Student: A glutamate stands out on a helix of this bacterial DNA ligase, near a patch of leucines. The target sequence is: MEAYGVNMESKEQPLGSRFEGMTFVVTGTLPTLERKEAAALIEQQGGKVSGSVSKKTSMVLAGENAGSKLTKARELGIQVISEKELLDMLI

The starting nanobody, numbered sequentially along its chain, is: QVQLVESGGGLVQPGRSLRLSCAASGYDFSILVMAWYRQAPGKQRELVASISSSGGTYYADSVKGRFTISRDNGKNTVYLQMNSLKPEDTAVYYCNVLGYPYWGQGTQVTVSS

Computed backbone of the complex, before any changes:
Amino acid sequence: MEAYGVNMESKEQPLGSRFEGMTFVVTGTLPTLERKEAAALIEQQGGKVSGSVSKKTSMVLAGENAGSKLTKARELGIQVISEKELLDMLI
Amino acid sequence: QVQLVESGGGLVQPGRSLRLSCAASGYDFSILVMAWYRQAPGKQRELVASISSSGGTYYADSVKGRFTISRDNGKNTVYLQMNSLKPEDTAVYYCNVLGYPYWGQGTQVTVSS
């Protein structure tokens, strides 16, 4: 019987799983979200946010003036999305 | 677990206003992106507006300039002020945390002569 098995995993449980197994890099200035807020959205869906672009990166969320991380994403063939595309994925 | 209760819907004539409220509990809402959605009969649910924890807002093109989302973190409440209502705004309106897969009952808004 599992009556005693309440799991007290207390910290920031994901609210969904839409990004499970995915790693994002967030770069540039987003139109409505601060970068930390975009990171929180990704993490709330089970995703991970990394500070650098690598072959393990699933997507780069790029705003204005995204700089070298966007360039590296293009070099590695990593999908780049906008804030609007991120929001649309969360409907 | 997040709980969300929508209210403020009703039947109104075109051109009039309504203000929807969403009471939220079960999580620290000061850090969440909150959103209003709507679903008209026979249509898919669509994002209407969102508001980030820092107050940044997004609006669907169909409601820009007419609807305003706001939040009061002290009361764990999110609002949607809907002005210049049109028959096309008729729908069940839901609030939610952006991306959260469980939904409340919503509140019906009907805009009709």
């Amino acid at each position: 019987m599992e009556a005693y098995g309440v799991n007290m995993e207390s910290k920031e449980q994901p609210l969904g799983s839409r990004f499970e197994g995915m790693t994002f890099v967030v770069t540039g200035t987003l139109p409505t979200l601060e970068r930390k807020e975009a990171a929180a959205l990704i993490e709330q869906q089970g995703g991970k946010v990394s500070g650098s672009v690598s072959k393990k990166t699933s997507m780069v969320l790029a705003g204005e003036n995204a700089g070298s991380k966007l360039t590296k994403a293009r070099e590695l063939g990593i999908q780049v999305i906008s804030e609007k595309e991120l929001l649309d994925m969360l409907i | 677990q997040v709980q969300l209760v929508e209210s403020g819907g009703g039947l109104v004539q075109p051109g009039r206003s309504l203000r929807l409220s969403c009471a939220a509990s079960g999580y620290d809402f000061s850090i969440l992106v909150m959103a209003w959605y709507r679903q008209a009969p026979g249509k898919q649910r669509e994002l209407v507006a969102s508001i980030s924890s820092s107050g940044g807002t997004y609006y669907a093109d169909s409601v820009k300039g007419r609807f305003t989302i706001s939040r009061d973190n002290g009361k764990n409440t999110v609002y949607l002020q809907m002005n210049s209502l049109k028959p096309e705004d008729t729908a069940v309106y839901y609030c939610n945390v952006l991306g959260y897969p469980y939904w409340g009952q919503g509140t019906q808004v009907t805009v009709s002569s």

How do they meet?

Tutor: All structures and binding effects here are computed, not measured. That glutamate, the target's Glu37, hydrogen-bonds to the binder's CDR2 serines 52, 53 and 54. CDR3 lies against the target's Leu41 and Leu90, while framework residues Tyr37 and Leu47 cover the target's Ile91. This design is our first reference.

Student: Does substituting serine 52 to tyrosine, threonine 57 to asparagine and glycine 99 to threonine compromise recognition?

Tutor: Yes, predicted recognition suffers. In the reference, Ser52 bonds to the target's Glu37, Thr57 grazes its Thr32, and the backbone of Gly99 in CDR3 bonds to its Gln45 and Leu90. The variant has no reliable pose. Crowding is plausible, but no single substitution can be blamed.

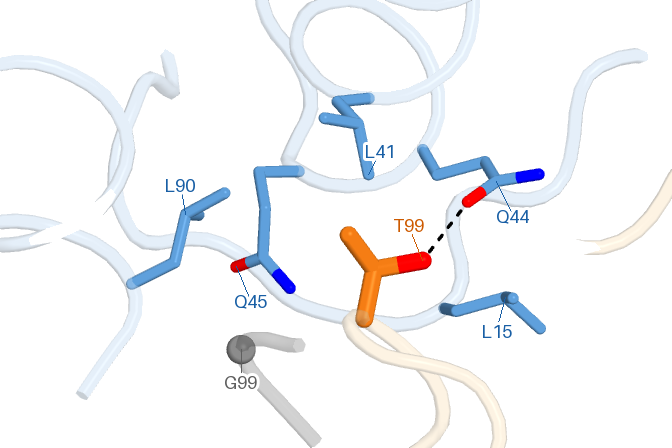
Glycine 99 to threonine near the target's Gln45 and Leu90, with the old side chain gray, the new one orange and target residues blue. In every panel, a dashed line is a polar contact in that particular model; the discussion ignores those that don't recur across predictions.

Student: Does serine 54 to asparagine hurt binding?

Tutor: Yes, it is predicted to. Ser54 holds the target's Glu37 through both backbone and side chain, and with asparagine no convincing pose emerges. Asparagine can also donate hydrogen bonds, so its size may be the problem.

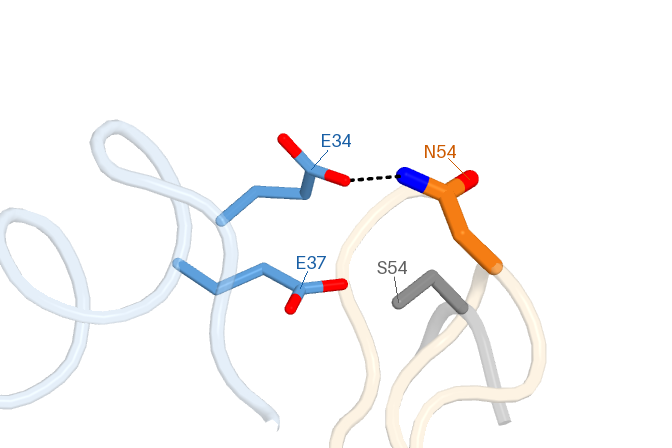
Serine 54 to asparagine beside the target's Glu34 and Glu37.

Student: Suppose we introduce isoleucine 31 to glycine. What happens?

Tutor: Predicted binding stays put. Either residue at this CDR1 position only brushes the target's Gln44, so there seems little to lose in this pose. The binder's Leu32 gains contact with the target's Leu15, but the reference stands.

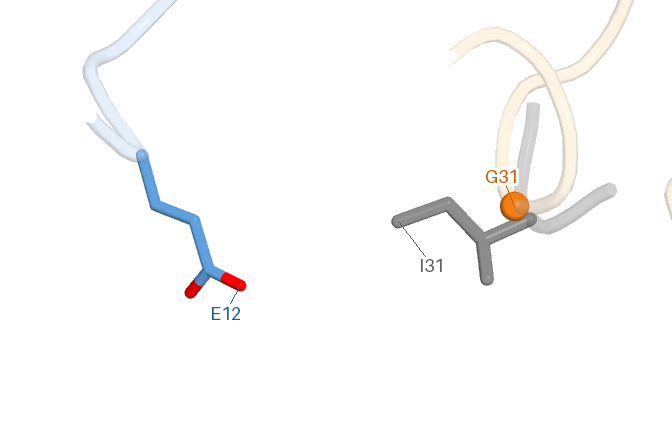
Isoleucine 31 to glycine, with the target's Glu12.

Student: Is binding lower or higher after tyrosine 58 to phenylalanine?

Tutor: Lower, by prediction. Tyr58 in CDR2 rests on the target's Leu87, and the variant cannot be placed reliably. Only a hydroxyl is removed, and the contacts don't explain why that matters.

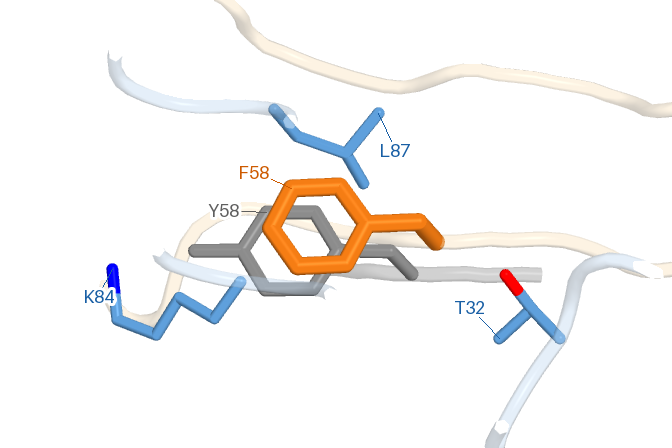
Tyrosine 58 to phenylalanine near the target's Thr32, Lys84 and Leu87.

Student: Does the leucine 98 to phenylalanine variant bind less or more avidly than the reference?

Tutor: Less avidly, as modelled. Leu98 in CDR3 nestles against the target's Leu41 and Leu90. With phenylalanine the pose becomes uncertain, perhaps because a rigid ring is too bulky there.

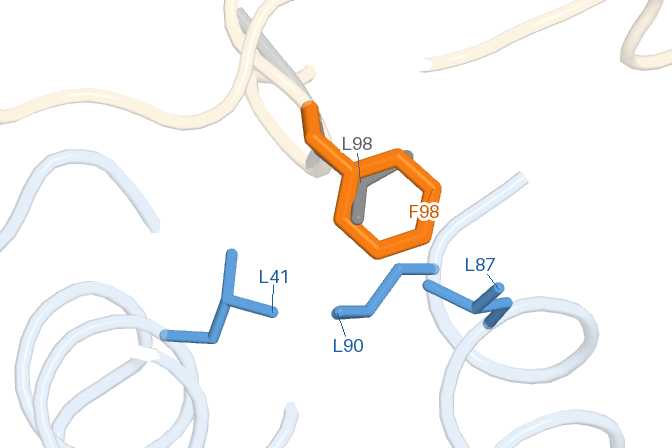
Leucine 98 to phenylalanine, laid onto the earlier pose, with the target's Leu41, Leu87 and Leu90.

Student: Do tyrosine 27 to glutamate, serine 53 to glutamine and leucine 98 to isoleucine together compromise recognition?

Tutor: No, predicted recognition improves greatly, and this becomes the reference. The binder shifts, and Ile98 reaches the target's Leu87 as well as Leu41 and Leu90. In CDR1, Glu27 gives up the tyrosine's contact with the target's Leu15, which Phe29 takes over. Gln53 only skims the target's Glu37, where serine bonded. The binder's Ser30 and Leu32 gain the target's Gln44 and Ala40, while its Leu47 leaves Ile91. Better hydrophobic fit may contribute, but the credit belongs to the trio.

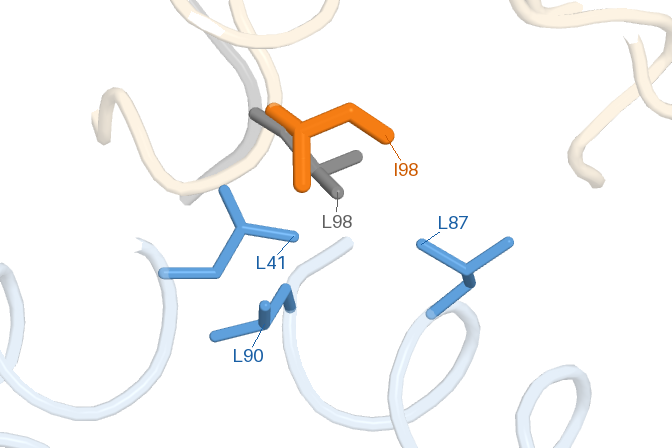
Leucine 98 to isoleucine among the target's Leu41, Leu87 and Leu90.

Student: Does serine 54 to glycine hurt binding?

Tutor: No, computed binding is essentially unchanged, and we keep serine. Glycine loses contact with the target's Glu34 and the side-chain bond to Glu37, but retains the backbone bond. Taken with the asparagine result, this suggests smallness matters more than the hydroxyl.

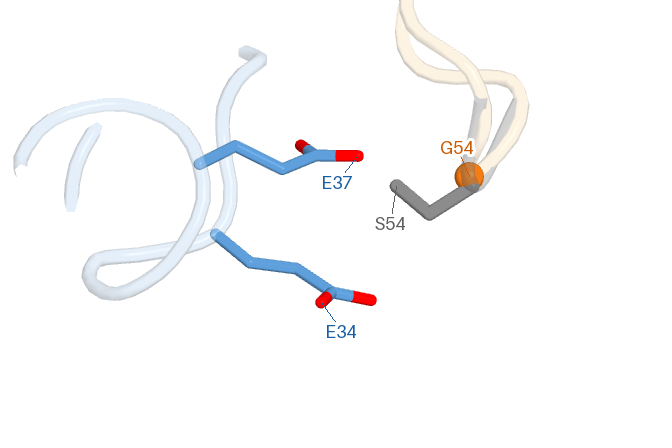
Serine 54 to glycine beside the target's Glu34 and Glu37.

Student: What happens if we introduce tyrosine 58 to arginine?

Tutor: Predicted binding decreases. Tyrosine now lies lightly against the target's Thr32 and Lys84. Arginine presses closer and forms a salt bridge with its Glu83, but CDR1 loses its hold on the target's Ala40, Leu41 and Gln44. Those losses apparently outweigh an exposed charge pair.

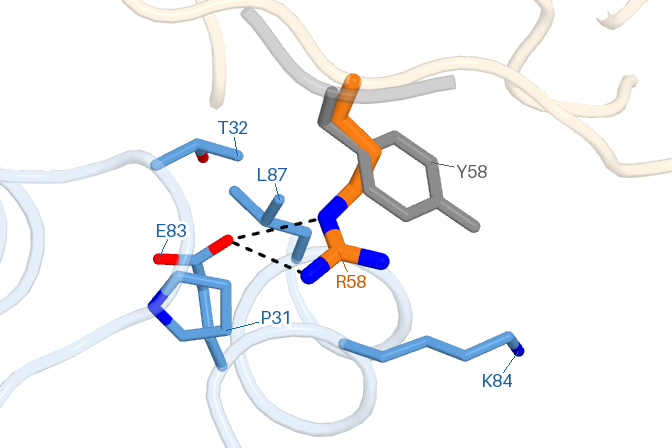
Tyrosine 58 to arginine near the target's Thr32, Glu83 and Lys84.

Student: Is binding lower or higher after leucine 32 to asparagine?

Tutor: Higher in the prediction, making this the reference. Leu32 in CDR1 lay against the target's Ala40, Leu41 and Gln44, whereas asparagine merely grazes Gln44. The pose moves: the binder's Arg45 meets the target's Ile91, while Phe29 leaves the target's Leu15 and Ser30 loses its bond to Gln44. The contacts alone don't explain the gain.

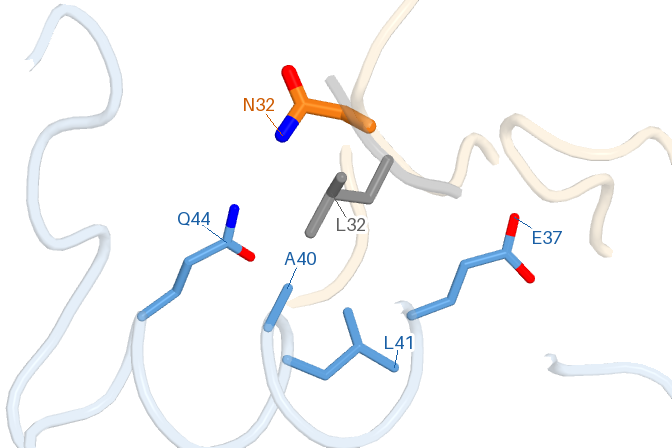
Leucine 32 to asparagine facing the target's Ala40, Leu41 and Gln44.

Student: Does the valine 97 to tyrosine variant bind less or more avidly?

Tutor: More avidly, as modelled, so it is carried forward too. Val97 in CDR3 brushed the target's Leu15, and tyrosine has no lasting target contact. Yet the binder resettles, returning Phe29 to Leu15 and bringing Ile31 onto the target's Glu37 and Ala40. The benefit seems indirect, perhaps through positioning CDR1.

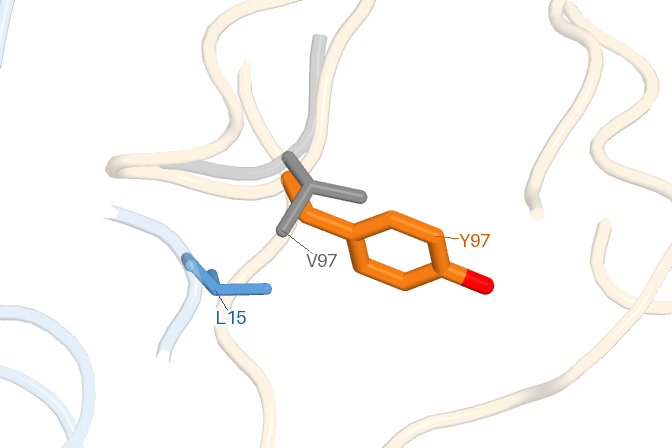
Valine 97 to tyrosine, with the target's Leu15.

Student: Does glycine 99 to serine compromise recognition?

Tutor: Yes, predicted recognition is compromised. Serine keeps the backbone bond to the target's Gln45 and adds contact with Leu15 and Gln45, but the binder's Ile98 loses the target's Leu87. Even a small side chain may nudge the loop out of place.

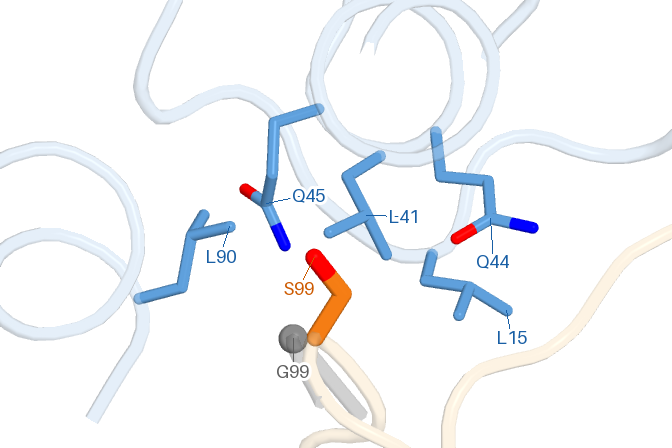
Glycine 99 to serine near the target's Leu15, Gln45 and Leu90.

Student: Does glycine 99 to aspartate hurt binding?

Tutor: Yes, severely, according to the prediction. Where glycine bonded to the target's Gln45, aspartate leaves no dependable pose. It probably adds the cost of burying a charge to the crowding suspected with serine.

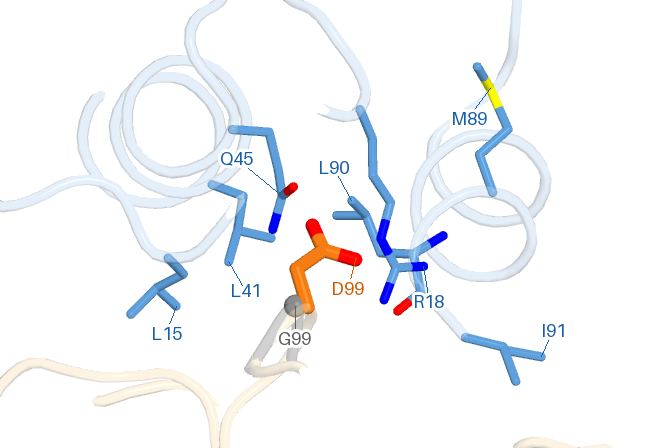
Glycine 99 to aspartate, laid onto the earlier pose, near the target's Leu15, Arg18, Gln45 and Leu90.

Student: Suppose we combine glutamate 27 to arginine, valine 33 to threonine and tyrosine 100 to lysine. What happens?

Tutor: Predicted binding falls sharply. Arg27, unlike glutamate, reaches the target's Glu9 and Ser10. But Thr33 in CDR1 loosens valine's grip on the target's Leu33 and Leu41, and Lys100 in CDR3 hardly reaches the target's Leu15, which tyrosine covered. The pose shifts, and the binder's Phe29 and Ile31 lose contacts. Reduced hydrophobic packing is a likely cause, though no substitution is isolated.

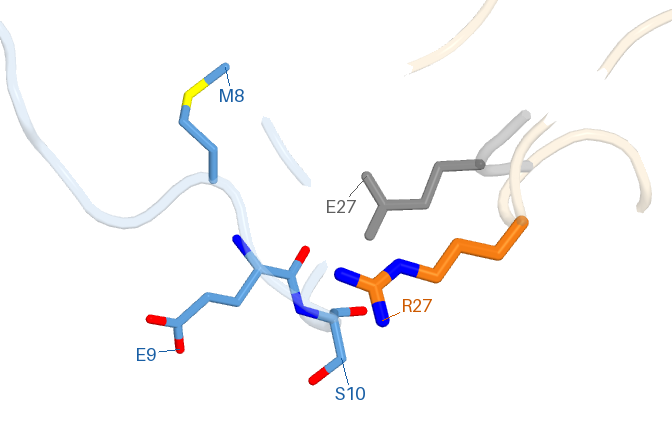
Glutamate 27 to arginine near the target's Met8, Glu9 and Ser10.

Student: Is binding lower or higher with serine 30 to glutamate, serine 52 to threonine and tyrosine 58 to arginine?

Tutor: Much lower, by prediction. Ser30 grazed the target's Glu12, and glutamate finds no steady partner. Thr52 trades serine's bond to the target's Glu37 for contact with Thr32 and Leu33, while Ser54 loses Glu34 and its side-chain bond to Glu37. Arg58 still touches the target's Lys84 and pairs with Glu83, apparently too little to offset the weakened hydrogen bonding.

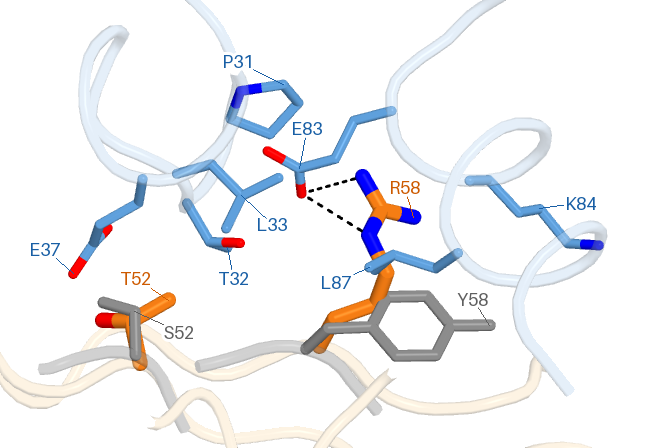
Tyrosine 58 to arginine and serine 52 to threonine near the target's Thr32, Leu33, Glu37 and Glu83.

Student: With glutamate 27 to tyrosine, serine 52 to threonine and tyrosine 58 to arginine, is binding less or more avid than the reference's?

Tutor: Less avid, as modelled. The restored Tyr27 only skims the target's Glu12 and Gln13. Thr52 again abandons the target's Glu37, Arg58 again pairs with Glu83, and the binder's Val33 loses the target's Leu33. The drop is smaller than the previous variant's, but they differ at both 27 and 30, so neither position alone can be credited.

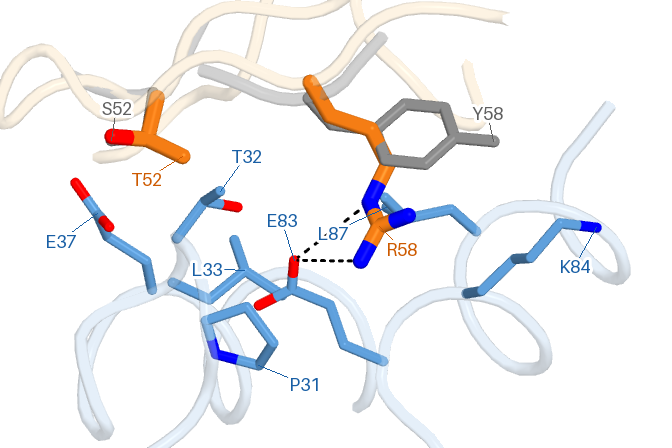
Tyrosine 58 to arginine and serine 52 to threonine, with the target's Leu33, Glu37, Glu83 and Lys84.

Student: Does threonine 57 to aspartate compromise recognition?

Tutor: Yes, predicted recognition declines. Both residues at this CDR2 position just brush the target's Thr32, but the binder's Ile31 loses contact with the target's Glu37 and its backbone bond to Gln44. A negative charge may be unwelcome near this acidic stretch.

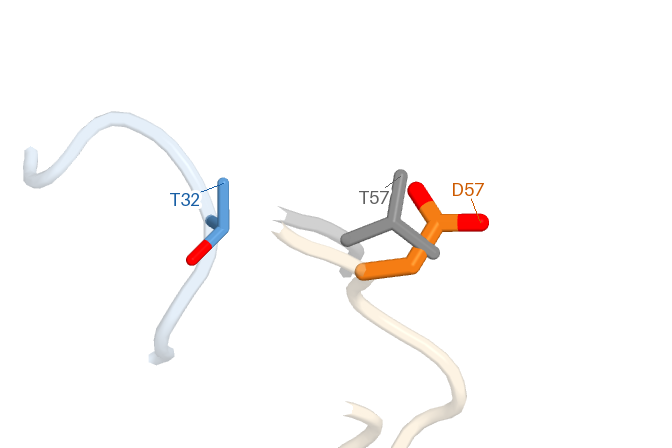
Threonine 57 to aspartate beside the target's Thr32.

Student: Which design comes out best?

Tutor: The reference carrying Glu27, Asn32, Gln53, Tyr97 and Ile98, with a confidently modelled interface and far better predicted binding than the start. Its sequence is: QVQLVESGGGLVQPGRSLRLSCAASGEDFSINVMAWYRQAPGKQRELVASISQSGGTYYADSVKGRFTISRDNGKNTVYLQMNSLKPEDTAVYYCNYIGYPYWGQGTQVTVSS

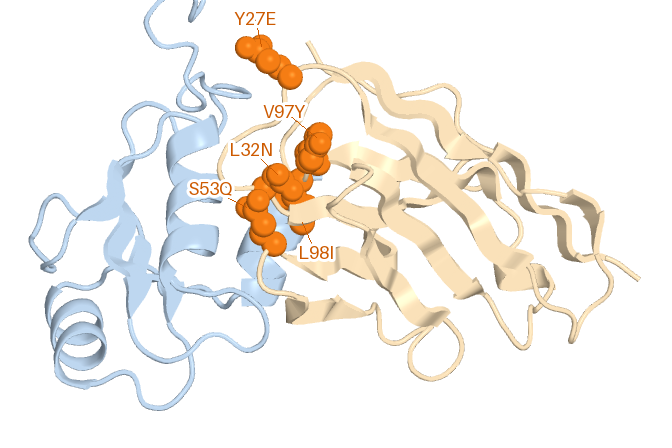
The final complex, with the target pale blue, the binder pale orange and side chains that differ from the start as orange spheres.

Student: So what does this target want from a binder?

Tutor: The predictions favor hydrophobic coverage beside a hydrogen-bonded glutamate. The binder's Ile98 fits the target's Leu41, Leu87 and Leu90, and its Val33 covers Leu33 and Leu41. Aromatic Phe29 and Tyr100 meet the target's Leu15, Ile31 lies along the helix at Ala40, and framework Tyr37 and Leu47 cover Ile91. The target's Glu37 is best served by the CDR2 backbone, with serine at 52 and serine or glycine at 54. The predictions also favor tyrosine at 58, glycine at 99, and Asn32 and Tyr97, which seem to help indirectly.

They disfavor a ring at 98, any tested side chain at 99, asparagine at 54, aspartate at 57, and new charged contacts at the rim that come at the expense of central packing.